Substitutions in a minibinder against a Phycicoccus nucleotidyltransferase domain-containing protein

The target is a nucleotidyltransferase domain-containing protein from Phycicoccus.

Target sequence: MSARFRARRQQALKVIEHARRWAAGQGDVRACVVVGSYAYNAPRMGSDVDIIIVTEERARYLHDLEFAAGIAPKARLIRSEEWGALTERRVRLPSGLIVEFGIVDPSWCSLPLDPGTEQVLGRACWVLHDDGSVAAALESLPMPPRHPAAGVYGDHLPTGSARGGGGVEPAVASREGSSL

Starting binder sequence: MSRPITYEEYRAAFYRVAAAVARGELPSPEDIEIVERALRDEGPEFRKKHNFDPYGFRKLQKEIERLR

All structures and binding outcomes here are computed predictions, not measurements.

1. The first variant changes binder Y to F at position 15, K to L at 48 and R to A at 58. Y15 lies against target P115 and hydrogen-bonds to E118, K48 has no stable contact, and R58 rests on target W83 and pairs with E88 and E100. The binder is now predicted to bind less readily. No reliable pose emerges. Losing the arginine's salt bridges may contribute, but the substitutions cannot be separated. The starting design remains the current lead.

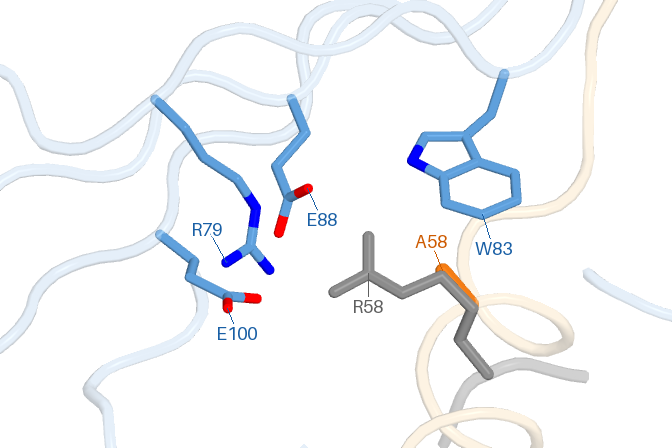
R to A at binder position 58 near target R79, W83, E88 and E100, with the old side chain gray, the new one orange and target residues blue. Throughout, dashed lines are the polar contacts of just the one model drawn; a bond that most other predictions lack is treated as absent in the text.

2. R becomes E at position 47, in the binder's second helix, where the arginine makes no lasting target contact. Predicted binding improves greatly. E47 sits against target G84, and binder Y55 gains contact with target W83. The charge reversal may help seat this edge of the binder, although these modest contacts do not fully explain the gain. This variant becomes the current lead.

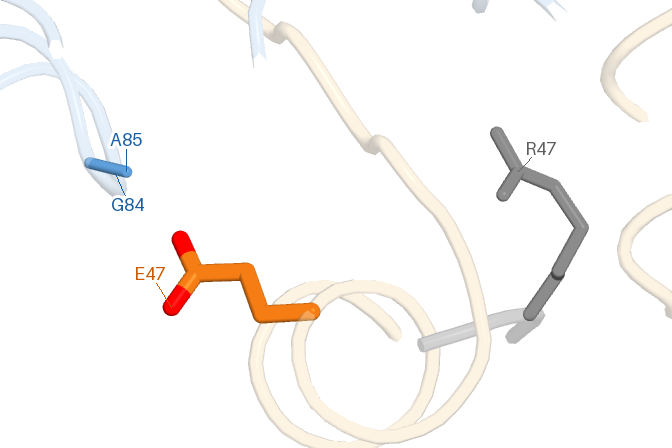
R to E at position 47 near target G84 and A85, with the old binder laid onto the new pose.

3. This variant combines A to N at position 18, E to N at 47 and E to F at 63. A18 grazes target Q119, E47 contacts target G84, and E63 forms a salt bridge with target R123. The modelled interface is plausibly less stable. N18 still grazes Q119, N47 only brushes target A85, and F63 lies against R123 with no charge to pair. Binder L60 also leaves Q119. Either lost glutamate could matter, and the lead is unchanged.

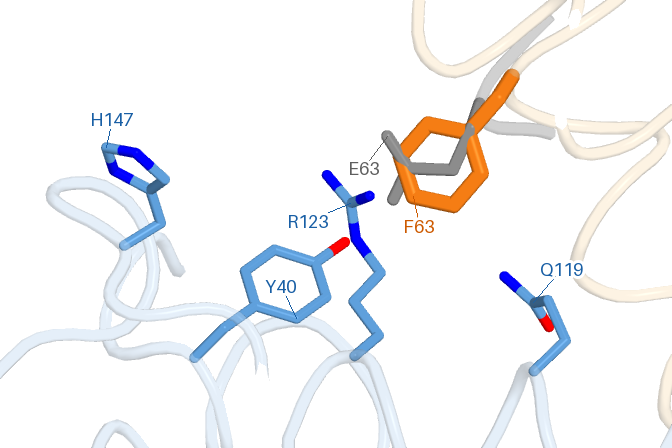
E to F at position 63 with target Y40, Q119, R123 and H147.

4. Y becomes F at position 7, in the first helix, where the tyrosine hydrogen-bonds to target D114. The binder is expected to bind far less readily, and no dependable pose is found. Because phenylalanine differs only in lacking the hydroxyl, the bond to D114 is probably an important anchor. Y7 is retained.

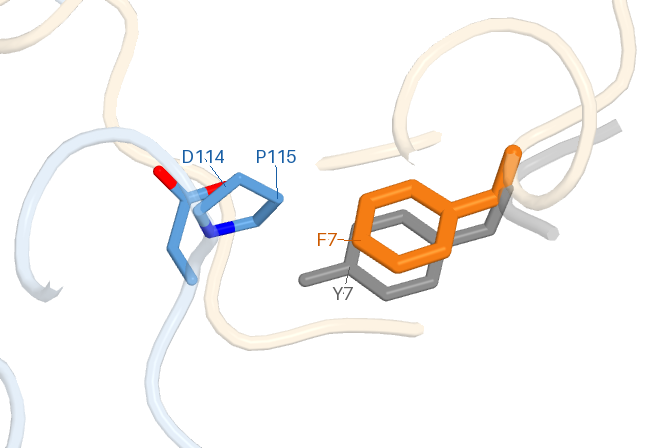
Y to F at position 7 with target D114 and P115.

5. The substitutions are Y to R at position 15, R to K at 58 and K to M at 59. In the current lead, Y15 contacts target P115 and E118, R58 rests on target W83 and pairs with E81 and E88, and K59 pairs with target D50 and E100. Computed binding improves. R15 forms a salt bridge with E118, K58 pairs with E88 and E100 while staying on W83, and M59 nestles against D50 and target V120. Binder K62 gains salt bridges to target D48 and D50, and binder E63 meets target Y40. The acidic patch seems to stay satisfied while nonpolar contact is added, though no substitution can be credited alone. All three carry forward in the new lead.

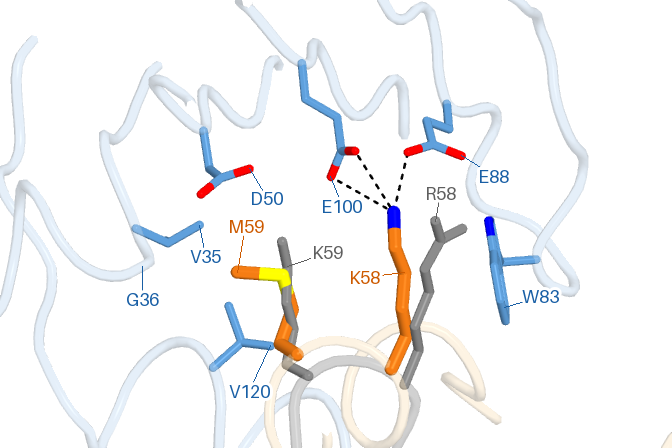
R to K at position 58 and K to M at 59 with target D50, W83, E88, E100 and V120.

6. Here R becomes M at position 11, F becomes A at 52 and E becomes Q at 63. R11 lies against target P115, F52 skims target D114, and E63 contacts target Y40 and pairs with R123. The predicted interface is much less stable. M11 and A52 keep similar contacts, while Q63 offers R123 only a neutral hydrogen bond. Binder N51 and Y55 lose hydrogen bonds to target S110 and E100, respectively. The missing charge or the missing ring could be responsible, and the variant is dropped.

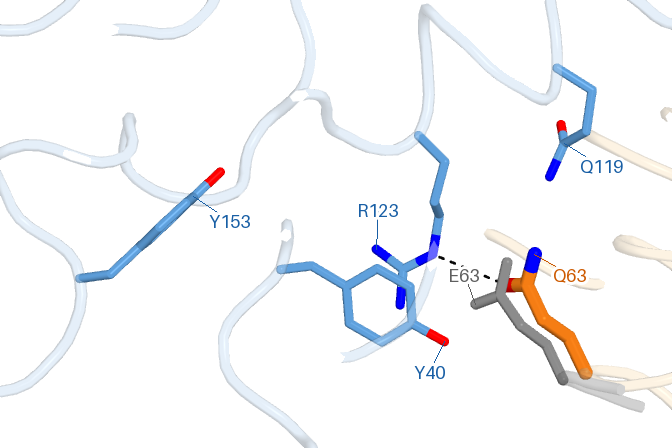
E to Q at position 63 with target Y40, Q119, R123 and Y153.

7. N becomes G at position 51, in the loop before the third helix, where the asparagine hydrogen-bonds to the backbone of target S107 and S110. The binder is predicted to bind much less readily. G51 only grazes target D114, and binder Y7 and Y10 both lose their hydrogen bonds to that residue. The asparagine probably fixes the loop in a position that also aligns the first helix. It stays in the lead.

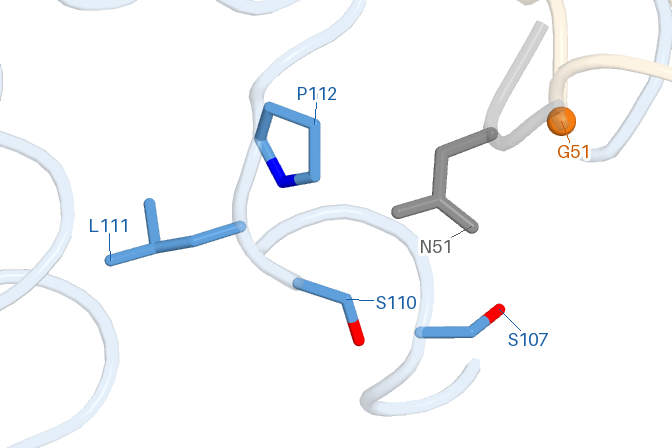
N to G at position 51 with target S107, S110, L111 and P112.

8. D becomes E at position 53, in the same loop. The aspartate fits among target W108, D114, G116 and T117, hydrogen-bonding to W108 and T117. Modelled binding worsens. E53 still touches W108 and D114 and keeps a backbone hydrogen bond to D114, but the bonds to W108 and T117 disappear. With charge unchanged, the extra methylene likely carries the carboxylate past its partners. D53 is kept.

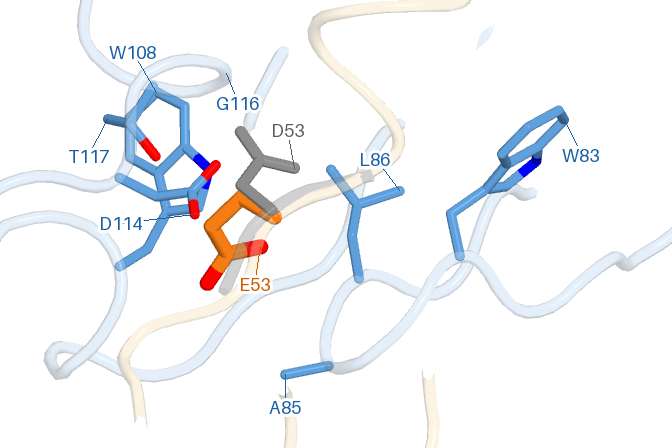
D to E at position 53 with target W108, D114, G116 and T117.

9. E becomes M at position 63, in the third helix, replacing the side chain that lies against target Y40 and pairs with R123. The computed interface is plausibly less stable. M63 touches R123 but forms no salt bridge, and binder M59 and K62 both lose contact with target D50. Similar length apparently cannot make up for the charge, so the lead stands.

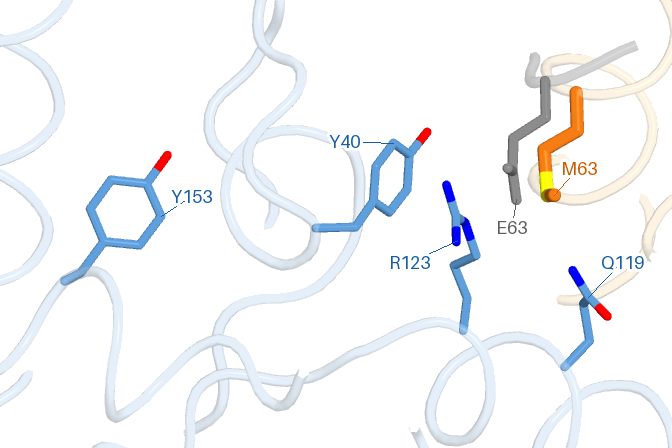
E to M at position 63 with target Y40, Q119, R123 and Y153.

10. This variant changes R to K at position 15, A to D at 18 and L to V at 60. R15 pairs with target E118, while A18 skims target Q119 and L60 rests on it. The binder is expected to bind far less readily, with no credible pose. A new carboxylate near the acidic E118, or the shorter reach at 15 and 60, might be the cause. None of the three is adopted.

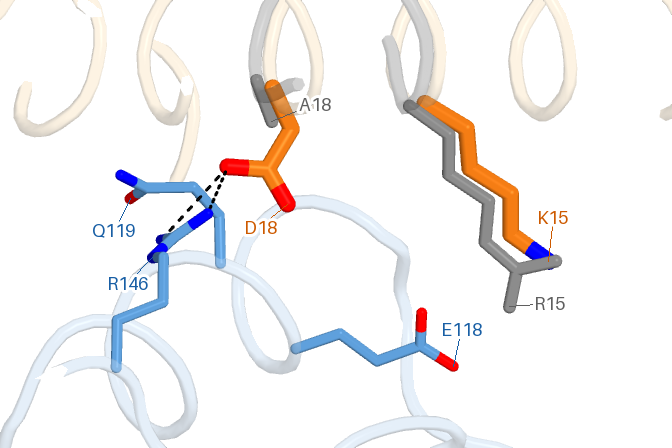
A to D at position 18 and R to K at 15 with target E118, Q119 and R146.

11. E becomes S at position 63, where the glutamate engages target Y40 and R123. Predicted binding worsens sharply. S63 hydrogen-bonds to R123 but no longer lies against either residue, and binder D53 loosens its contact with target T117. Serine gives up both charge and bulk, which may explain a larger loss than with methionine. The lead is unchanged.

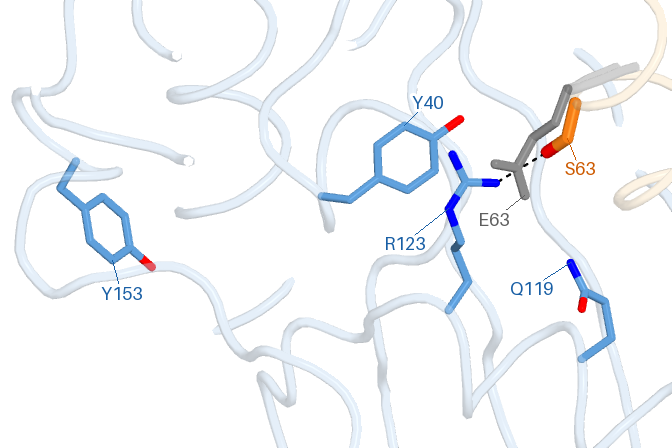
E to S at position 63 with target Y40, Q119, R123 and Y153.

12. E becomes R at position 63, reversing the charge that pairs with target R123. The modelled interface is plausibly less stable. R63 lies against R123, bringing positive charges together, while binder Y10 loses target D114 and P115, and binder M59 loses target D50. Repulsion is a likely cost, yet the drop is smaller than with serine, suggesting that a long side chain has value of its own. E63 remains.

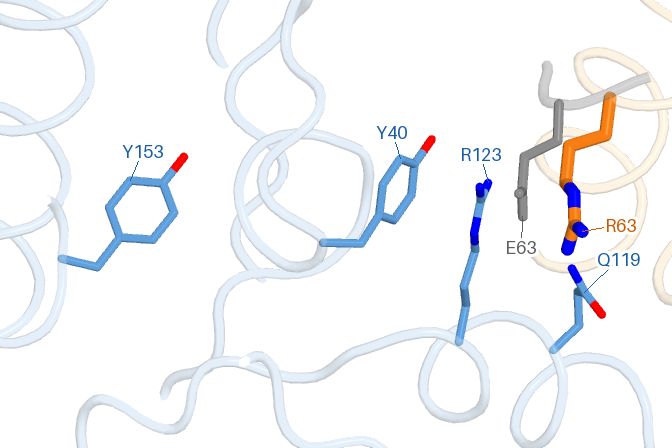
E to R at position 63 with target Y40, Q119, R123 and Y153.

13. The substitutions are E to V at position 47, G to R at 56 and M to S at 59. E47 contacts target G84, G56 sits just off target G116, Q119 and V120, and M59 rests on target D50 and V120. The binder is predicted to bind far less readily, and no reliable pose forms. Arginine may crowd the interface at 56, but the other substitutions also remove contacting side chains. The variant is set aside.

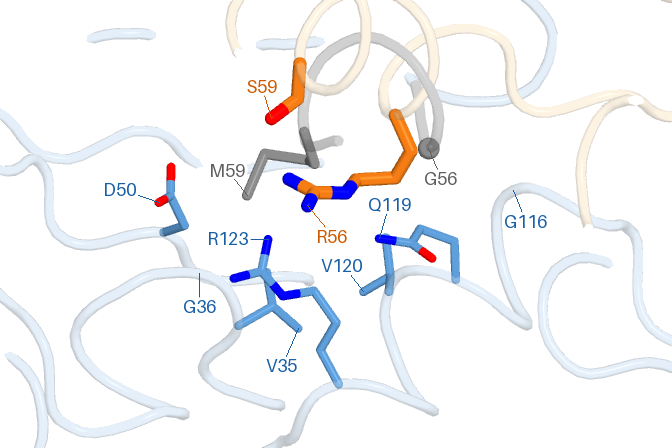
G to R at position 56 and M to S at 59 with target D50, G116, Q119, V120 and R123.

14. In the first helix, Y becomes I at position 7, Y becomes L at 10 and A becomes E at 22. Both tyrosines hydrogen-bond to target D114, Y10 also touches target P115, and A22 has no stable contact. Computed binding worsens greatly. I7 and L10 make no lasting contact, E22 reaches target R123, and binder D53 slips off target W108 and lies close to the like-charged D114. Loss of the tyrosine anchors is a likely cause, consistent with variant 4. The lead stands.

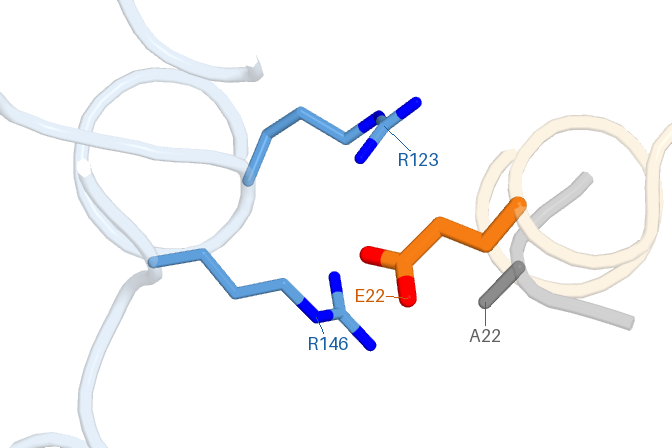
A to E at position 22 with target R123 and R146.

15. N becomes P at position 51, replacing the amide that bonds to the backbone of target S107 and S110. The predicted interface is plausibly less stable. P51 rests on target D114, while binder Y10, E47 and Y55 lose their links to target D114, G84 and E100, respectively. Proline cannot donate the asparagine's hydrogen bonds, though its rigidity may explain why it costs less than glycine. N51 is retained.

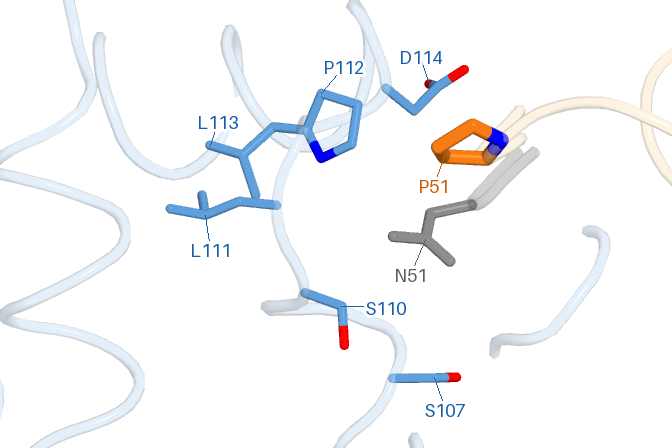
N to P at position 51 with target S107, S110, P112 and D114.

16. V becomes L at position 21, a first-helix site with no stable target contact. The binder is expected to bind much less readily. L21 also stays clear of the target, while binder Y55 loses its hydrogen bond to target E100 and gains contact with target I52 and V120. The contacts do not explain so large a loss; altered packing within the binder is one possibility. V21 is kept.

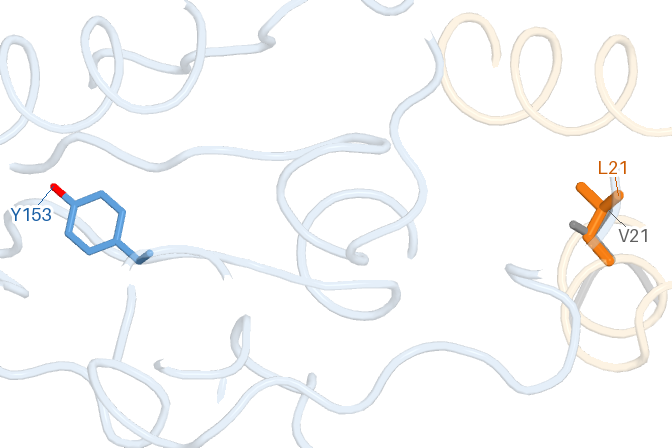
V to L at position 21 with target Y153.

17. G becomes L at position 56, where the third helix passes close to target G116, Q119 and V120. Modelled binding worsens sharply, and no dependable pose is found. This isolated substitution suggests there is no room for a bulky side chain, which also fits the arginine in variant 13. G56 stays.

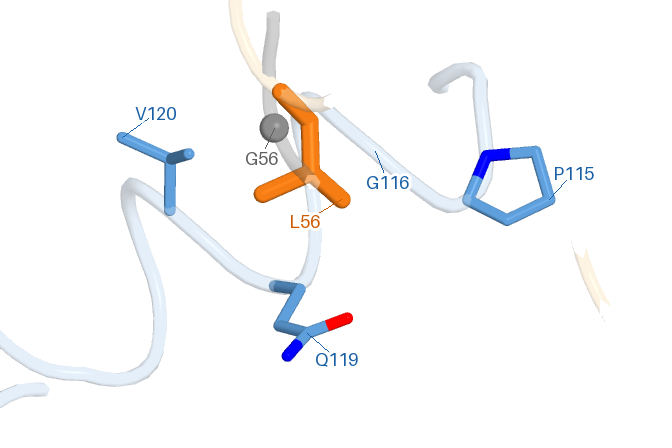
G to L at position 56 with target P115, G116, Q119 and V120.

18. This variant combines R to E at position 11, V to L at 21 and E to N at 47. R11 contacts target P115, V21 has no stable contact, and E47 lies against target G84. The computed interface is much less stable. E11 still touches P115, but L21 and N47 make no lasting contact, and binder D53 pulls away from target W108 and G116. Leucine at 21 causes a large predicted loss by itself, so the other substitutions cannot be judged. The lead is unchanged.

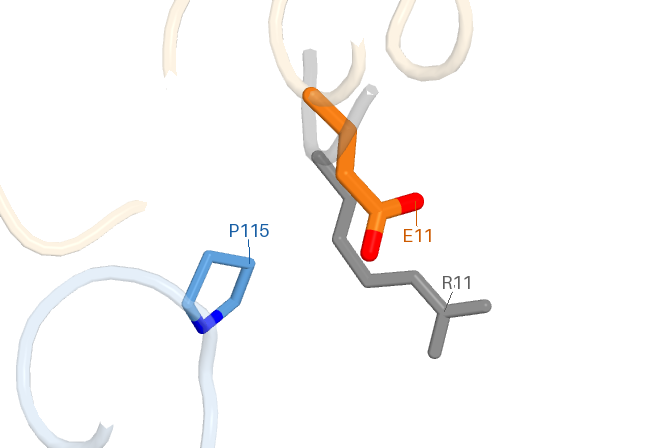
R to E at position 11 with target P115.

The best design overall is variant 5, which carries R to E at position 47, Y to R at 15, R to K at 58 and K to M at 59. It has a confidently modelled interface and is predicted to bind far better than the starting design.

Final binder sequence: MSRPITYEEYRAAFRRVAAAVARGELPSPEDIEIVERALRDEGPEFEKKHNFDPYGFKMLQKEIERLR

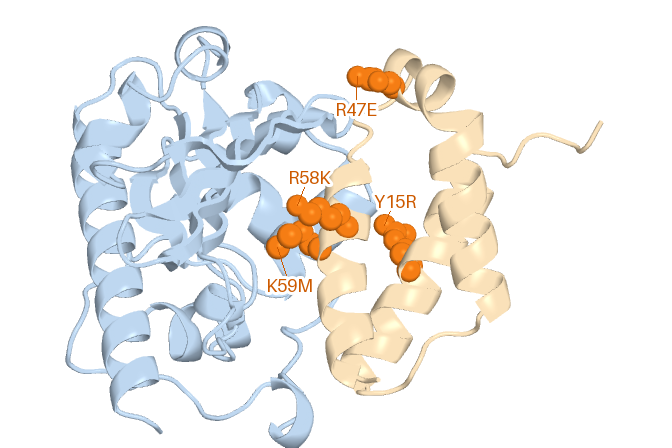
The final complex, with the target pale blue, the binder pale orange and side chains that differ from the start as orange spheres.

The predictions favor a binder that surrounds the target segment from D114 to V120 with closely fitted side chains. Tyrosines at binder positions 7 and 10 hydrogen-bond to target D114, with direct evidence for the hydroxyl at 7, while binder R11 and F14 cover target P115. In the binder loop, position 51 favors an amide that bonds to the target backbone, and 53 favors the short carboxylate of aspartate for target W108 and T117. Glycine at 56 appears to let the third helix approach closely.

Around this core, the predictions favor glutamate at binder position 47, beside target G84, and a long acidic side chain at 63, facing target R123. Binder R15, K58 and M59 are favored as a set, supplying positive charge for target E118, E88 and E100 and nonpolar contact for target V120. Binder P54 and Y55 cover target W83, and binder K62 pairs with target D48 and D50. The changes to avoid, on these predictions, are removing the hydroxyl at 7 or the amide at 51, lengthening 53, adding bulk at 56, neutralizing, shortening or reversing the charge at 63, and placing leucine at 21, even though that site makes no stable target contact.